# Designing a minibinder for an invasion associated locus B protein

The starting design is a 74-residue helical minibinder set against an invasion associated locus B family protein from a Rhodospirillaceae bacterium. All structures and binding effects here are computed, not measured.

Target: MMKVFGIIFSSLVFSLTGGAEAQTLINNFGDWSAFSDGKGKAKTCYIASVPKKETGKYKSRGNTYLLVTHRPAEKTRDVIELRAGYVYRQDSEVIVNIDGQVFKLFTDRGTAWAHDAKADRSISRMMIRGKSMIVTGFSKRGTKTEDTYSLSGFTAAYKAIGKACGVK

Starting design: MTEEEREAARRLAREYVAVEDYDDYLAVIRALRQLPDEVLAVFAEEKLRLMGIDVNESNVKYARERLSNYRIFQ

A model of the two together, with the target as the first chain:
């Protein structure tokens, strides 16, 4: 460690991000990034992407992203998580359209989820076959948003986390 | 787990259910990342109760599985 000064001391402590982050980038695959995180019973593998295009009239919007997660010790896979960067309208559904195939997700405050594991699997399978994905949501204030995700690299990223977590 | 931790989890659940602003939502999510699993279970149960969802083994398990995602990406 050449130049280890007080500044490096603060940076080494990761004071702003905390020491709880243990994620490891497996690789970037087109518009999708694959990660593994944790060990043993806590091991988790996931892929993430952000929209290529966001539409909607809003004053301020948080980070928008999609995750697909495996947790082998908990025997869960393909868990779809969507965030639009706002709190969803109560009881609204998020519409996921993959090359014309439509899926409806339920909302829980700032997150949208598939209704069950069967739906998670169906959406993941369609994402493997699809080229693009449009996600439509409604904010608590009633703003409609449409976010376009590229599925370029999804299959490769999905295979990578399947390998990393032992999910076939 | 102390009763103080249990009540803190219930307070977070009230904040979660009542959230209006996304920054407040993210603050609750960040707080949840710091909780031990047993305290997270109390949060999940209280959330279900406040939302009018039956508090049973299946619903709690499902709620806890979704909460686990808050620990890996933010």
């Amino acid at each position: 460690m050449m130049k280890v000064f007080g500044i490096i001391f603060s940076s080494l402590v990761f004071s702003l991000t905390g020491g709880a982050e243990a994620q490891t980038l497996i690789n970037n695959f087109g518009d999708w990034s694959a990660f593994s995180d944790g060990k043993g019973k806590a091991k988790t593998c996931y892929i993430a992407s952000v929209p290529k295009k966001e539409t909607g009239k809003y004053k301020s919007r948080g980070n928008t992203y999609l995750l697909v997660t495996h947790r082998p010790a908990e025997k869960t896979r393909d868990v779809i998580e969507l965030r639009a960067g706002y709190v969803y309208r109560q009881d609204s559904e998020v519409i996921v359209n993959i090359d014309g195939q439509v899926f409806k997700l339920f909302t829980d405050r700032g997150t949208a989820w598939a209704h069950d594991a069967k739906a998670d699997r169906s959406i993941s399978r369609m994402m493997i076959r699809g080229k693009s994905m449009i996600v439509t949501g409604f904010s608590k204030r009633g703003t409609k948003t449409e976010d376009t995700y590229s599925l370029s690299g999804f299959t490769a990223a999905y295979k990578a986390i399947g390998k990393a977590c032992g999910v076939k | 787990m102390t009763e103080e931790e249990r009540e803190a989890a219930r307070r977070l659940a009230r904040e979660y259910v009542a959230v209006e602003d996304y920054d407040d939502y993210l603050a609750v999510i960040r707080a949840l990342r710091q909780l031990p699993d047993e305290v997270l279970a109390v949060f999940a149960e209280e959330k279900l109760r406040l939302m009018g969802i039956d508090v049973n083994e299946s619903n709690v398990k499902y709620a806890r599985e979704r909460l686990s995602n808050y620990r890996i990406f933010q």

The binder's Tyr16, Tyr25 and Lys47 gather around the target's Asp108–Thr111 stretch, and its Tyr22 lies against target Gly62, Gly85 and Tyr86. From helix 4, binder Arg66 and Asn69 rest on target Trp113, while the tail reaches target Tyr46. Each design makes its swaps in the working design, the best binder so far.

## Design 1

What do Tyr16Leu and Met51Phe do? Tyr16, in helix 1, hydrogen-bonds to target Asp108 and leans on it and Arg109. Met51, in helix 3, only grazes both.

Result: The design ranks far lower, with no reliable pose. Leucine cannot supply tyrosine's hydrogen bond, though the bulkier phenylalanine may also contribute.

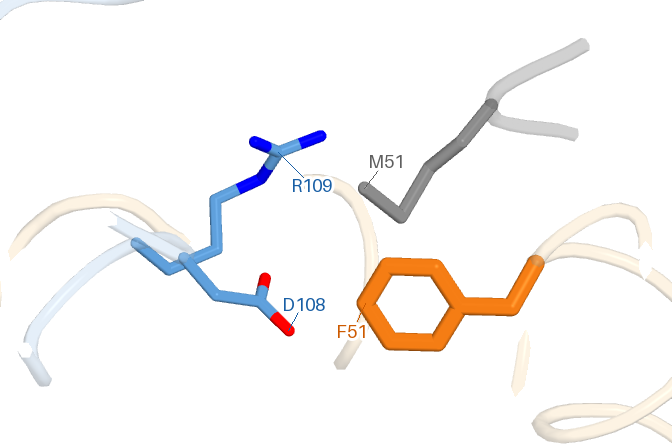
Met51Phe overlaid on the earlier pose near target Asp108 and Arg109, with the old side chain gray, the new one orange and target residues blue. In every panel, a dashed line is a polar contact in that particular model; the discussion ignores those that don't recur across predictions.

## Design 2

How do Tyr62Trp and Tyr70Lys fare in helix 4? Tyr62 touches target Phe106 and hydrogen-bonds to the Ala114 backbone. Tyr70 skims target Glu81, Arg83, Thr111 and Trp113.

Result: Computed binding is about level, and the working design stays. In a shifted pose, Trp62 trades the hydrogen bond for contact with target Trp113, while Lys70 remains peripheral. Binder Glu65 nears the like-charged target Glu74, so gains and costs may cancel.

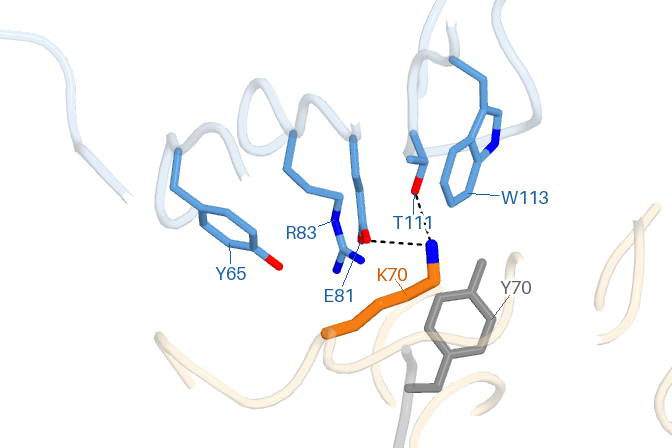
Tyr70Lys near target Glu81, Arg83, Thr111 and Trp113, with the old binder overlaid on the new pose.

## Design 3

What follows from Lys47Ile and Phe73Asn? Lys47, in helix 3, forms a salt bridge with target Asp108. Phe73, in the tail, lies on target Tyr46 and Leu67.

Result: The pair is computed to be strongly unfavorable, and its placement is uncertain. Losing the positive charge, the hydrophobic ring or both could explain this.

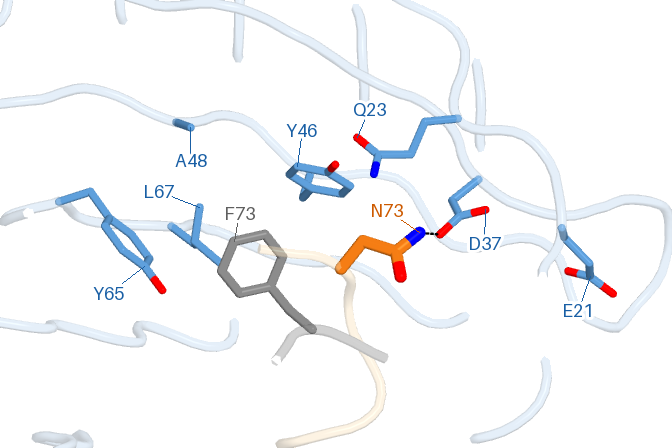
Phe73Asn near target Tyr46, Tyr65 and Leu67.

## Design 4

What about Arg33Trp with Lys47Glu? Arg33, in helix 2, has no lasting target contact, whereas Lys47 pairs with target Asp108.

Result: This design underperforms badly in silico. Trp33 stays unengaged. Glu47 bridges to target Arg109 but sits near the negative Asp108, and repulsion may drive the accompanying pose shift. Binder Arg66 takes over pairing with Asp108, while Val17 loses its backbone hydrogen bond to target Arg109.

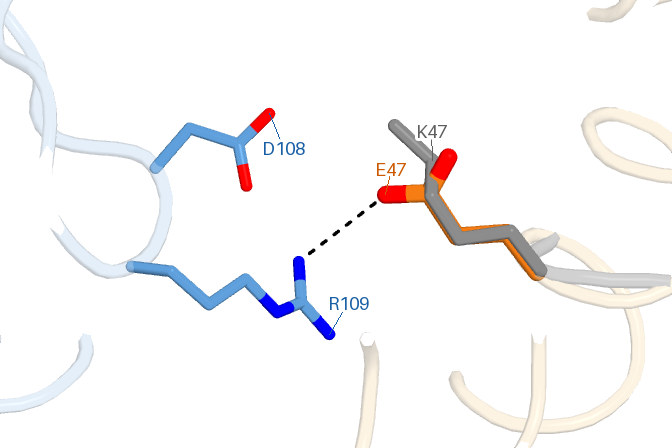
Lys47Glu beside target Asp108 and Arg109, with the old binder overlaid on the new pose.

## Design 5

How does the binder respond to Tyr22Leu and Arg66Val? Tyr22, in helix 2, covers target Gly62, Gly85 and Tyr86. Arg66 lies along target Val79 and Trp113 and forms a salt bridge with Asp120.

Result: Computed binding drops sharply, leaving no dependable pose. Glycines expose backbone that plausibly suits a flat ring, and valine lacks arginine's reach and charge. Either loss could matter.

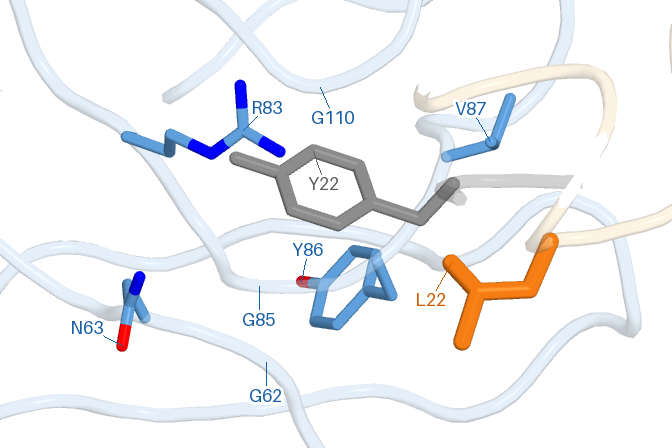
Tyr22Leu near target Gly62, Gly85 and Tyr86.

## Design 6

What happens with Asp21Glu and Ile29Lys? Asp21, in a loop, brushes target Val87, and Ile29, in helix 2, brushes target Arg83.

Result: The design is predicted to bind far more weakly, without a settled pose. Such faint contacts do not explain the drop, although lysine might repel target Arg83.

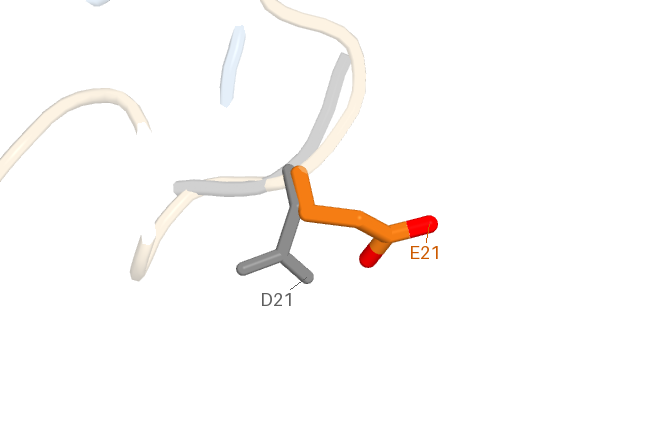
Asp21Glu overlaid on the earlier pose, with no target residue close enough to draw.

## Design 7

Where do Val19Asn and Arg33Tyr lead? Val19, in the loop after helix 1, rests on target Arg109. Arg33 has no stable partner on the target.

Result: The design ranks much lower and cannot be placed reliably. Polar asparagine may sit poorly against arginine's hydrocarbon stem, but neither swap is tested alone.

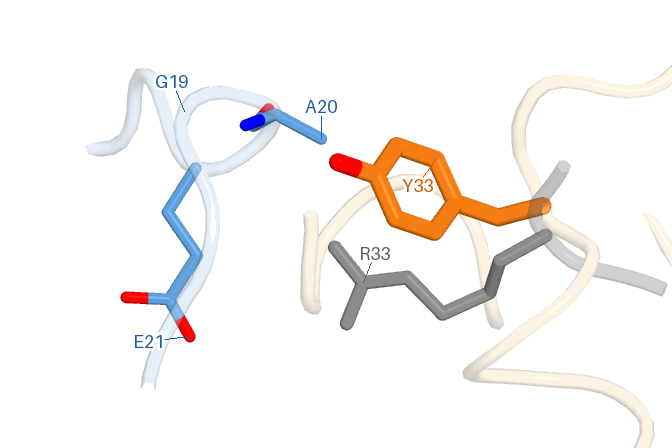
Arg33Tyr overlaid on the earlier pose near target Gly19, Ala20 and Glu21.

## Design 8

What is the effect of Tyr16Asp and Arg66Met? Tyr16 hydrogen-bonds to target Asp108, and Arg66 links target Trp113 and Asp120.

Result: Computed binding goes far down, and the pose is unresolved. Like leucine, aspartate removes the ring at 16, and it may also repel target Asp108. Methionine, like valine, removes the charge at 66.

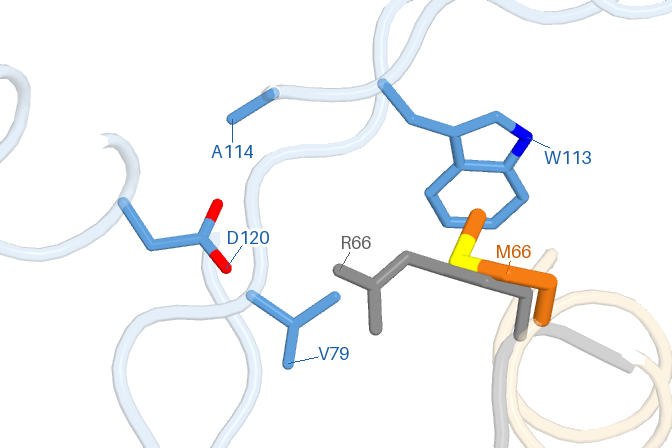
Arg66Met overlaid on the earlier pose near target Val79, Trp113 and Asp120.

## Design 9

What comes of Ala31Thr and Ser68Gln? Ala31, in helix 2, makes no consistent target contact. Ser68, in helix 4, touches target Arg71 and shares a backbone hydrogen bond with it.

Result: The design ranks higher and becomes the working design, keeping both swaps. Thr31 meets target Phe9, and Gln68 preserves the contacts with target Arg71. Binder Tyr22 and Arg66 gain hydrogen bonds to target Arg83 and the His115 backbone, respectively, while binder Tyr62 leaves target Phe106. The benefit may therefore be partly indirect.

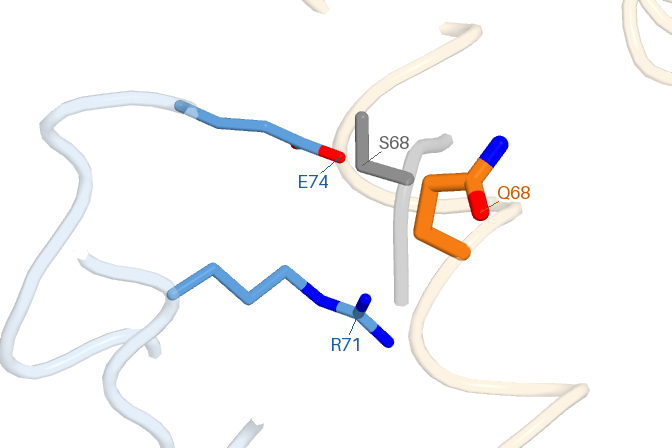
Ser68Gln beside target Arg71 and Glu74.

## Design 10

How do Glu4Gln and Leu26Tyr compare? Glu4, in helix 1, has no persistent target contact, and Leu26, in helix 2, just reaches target Arg83.

Result: The swaps are computed to be highly unfavorable. Neither new residue engages the target steadily. The pose shifts, costing binder Tyr22 and Tyr25 their hydrogen bonds to target Arg83 and Thr111, despite new backbone bonds to Arg109. The larger ring at 26 may unsettle its neighbors.

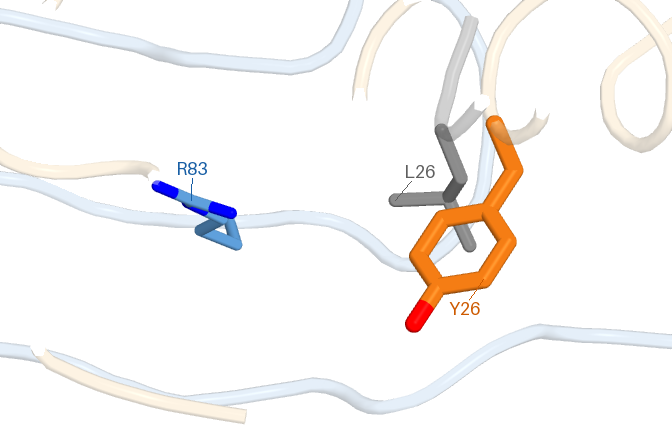
Leu26Tyr near target Arg83.

## Design 11

What do Val19Ala and Ile72Val change? Val19 contacts target Arg109, and Ile72, in the tail, sits on target Thr44, Tyr46 and Thr69.

Result: Predicted binding is weaker. Ala19 and Val72 form backbone hydrogen bonds with target Arg109 and Tyr46, but give up packing against Arg109 and Thr69, respectively. Binder Arg66 also loses its bonds to the target backbone. The smaller side chains may fill the interface less well.

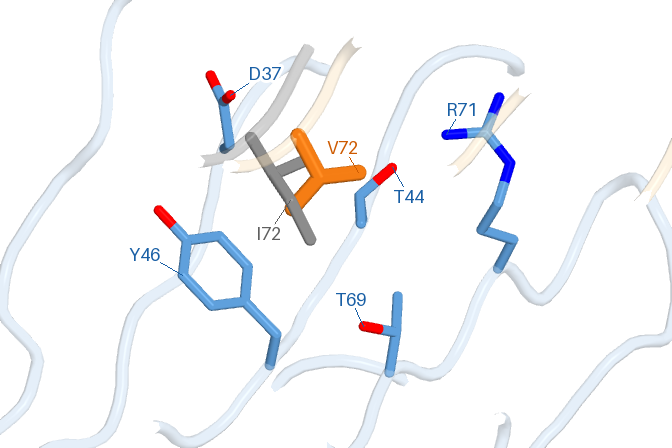
Ile72Val near target Thr44, Tyr46 and Thr69.

## Design 12

What if Glu20Ser accompanies Ile72Val? Glu20, in a loop, lies against target Lys140, and Ile72 against target Thr44, Tyr46 and Thr69.

Result: This design underperforms in silico. Ser20 still touches target Lys140, without the complementary charge. In a shifted pose, Val72 merely grazes target Tyr65. Two setbacks with valine suggest that isoleucine fits better, though neither isolates it.

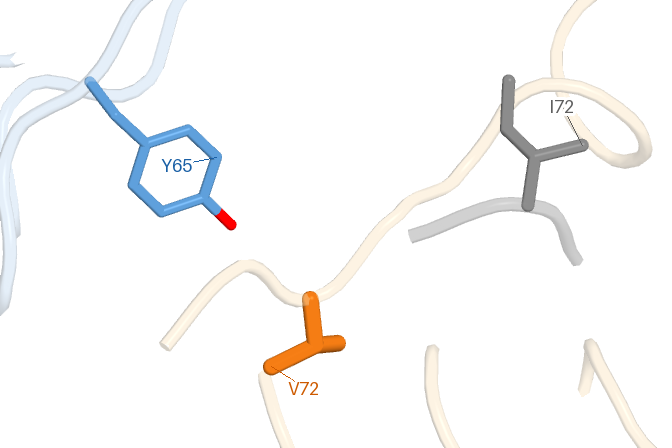
Ile72Val near target Tyr65, with the old binder overlaid on the new pose.

## Design 13

How do Ala9Gly and Tyr25Phe play out? Ala9, in helix 1, skims target Phe9. Tyr25, in helix 2, rests on target Arg109 and Gly110 and hydrogen-bonds to Thr111.

Result: Computed binding goes up, and both swaps enter the working design. Gly9 has no regular target contact. Phe25 keeps the ring's packing and adds target Arg83, while binder Tyr70 now hydrogen-bonds to target Thr111. Removing one hydroxyl may make room for another, although Gly9 could also contribute.

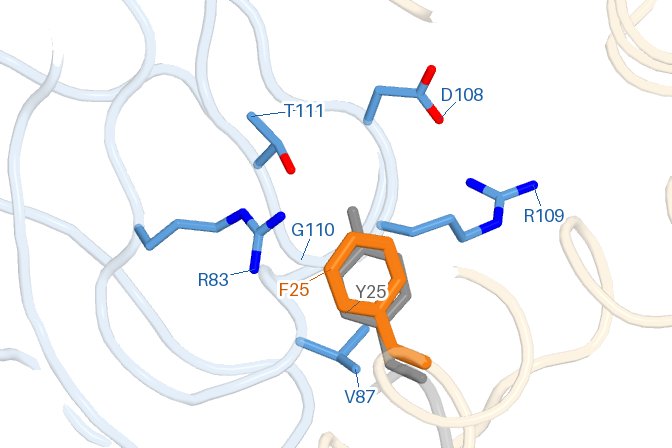
Tyr25Phe among target Arg83, Arg109, Gly110 and Thr111.

## Design 14

What happens to helix 4 with Arg66Thr and Gln68Trp? Arg66 lies on target Trp113, and Gln68 holds target Arg71 through packing and a backbone hydrogen bond.

Result: The design ranks far lower, with no trustworthy pose. Threonine probably cannot reproduce arginine's contact with the target's aromatic ring, and tryptophan may crowd target Arg71.

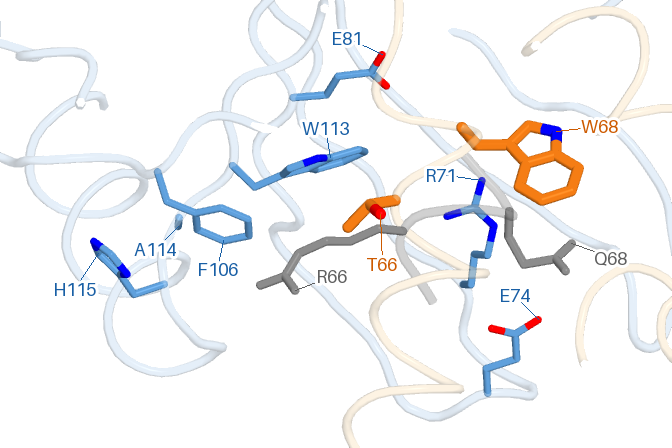
Arg66Thr and Gln68Trp overlaid on the earlier pose near target Arg71 and Trp113.

## Design 15

What results from Tyr16Leu with Tyr22Glu? Tyr16 engages target Asp108 and Arg109. Tyr22 covers target Gly62, Gly85, Tyr86 and Gly110 and hydrogen-bonds to Arg83.

Result: Much weaker binding is predicted, and no clear pose emerges. As with earlier swaps at these positions, the lost rings and hydroxyls are plausible causes.

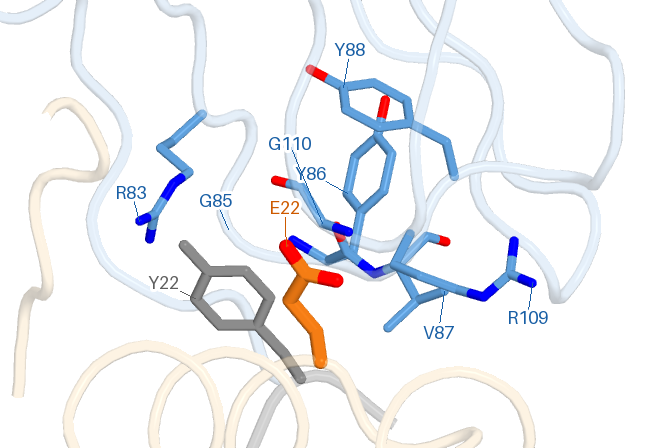
Tyr22Glu overlaid on the earlier pose near target Arg83, Gly85, Tyr86 and Gly110.

## Design 16

How do Val19Phe and Lys47Glu perform? Val19 now only brushes target Val87 and Lys140, while Lys47 retains its salt bridge to target Asp108.

Result: Computed binding falls steeply, and the placement is uncertain. Glutamate again brings an acid toward target Asp108, and phenylalanine may be too large for the loop.

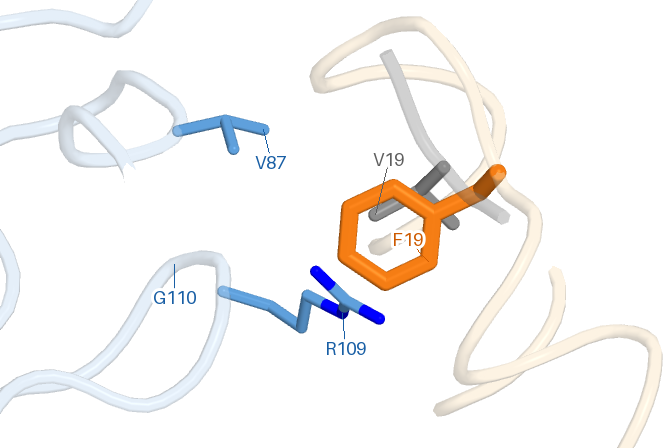
Val19Phe near target Val87, Arg109 and Gly110.

## What this target wants

Design 13 is the overall best, carrying Ala9Gly, Tyr25Phe, Ala31Thr and Ser68Gln. It ranks far higher than the start, with a confidently predicted interface.

Final design: MTEEEREAGRRLAREYVAVEDYDDFLAVIRTLRQLPDEVLAVFAEEKLRLMGIDVNESNVKYARERLQNYRIFQ

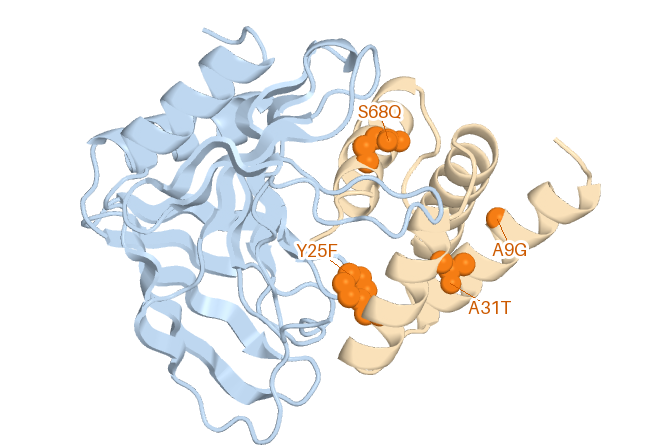
The final complex, with the target pale blue, the binder pale orange and side chains changed from the start as orange spheres.

Since all swaps came in pairs, individual preferences are inferred. Around target Asp108 and Arg109, the predictions favor binder Tyr16 as a hydrogen-bonding ring, Lys47 as a positive partner and a backbone bond at Val17. Aromatic Tyr22 and Phe25 suit the target's glycine-rich surface and Arg83.

In helix 4, they favor long, positive Arg66 on target Trp113 and polar Gln68 beside target Arg71. Binder Asn69 hydrogen-bonds to target Arg71 and Glu81, Tyr70 to target Thr111, and hydrophobic Ile72 covers target Thr44 and Tyr46.

The predictions discourage removing the rings at binder positions 16 and 22, losing the positive charge at 47 or 66, shortening Ile72, and adding bulky aromatics at 19, 26 or 68.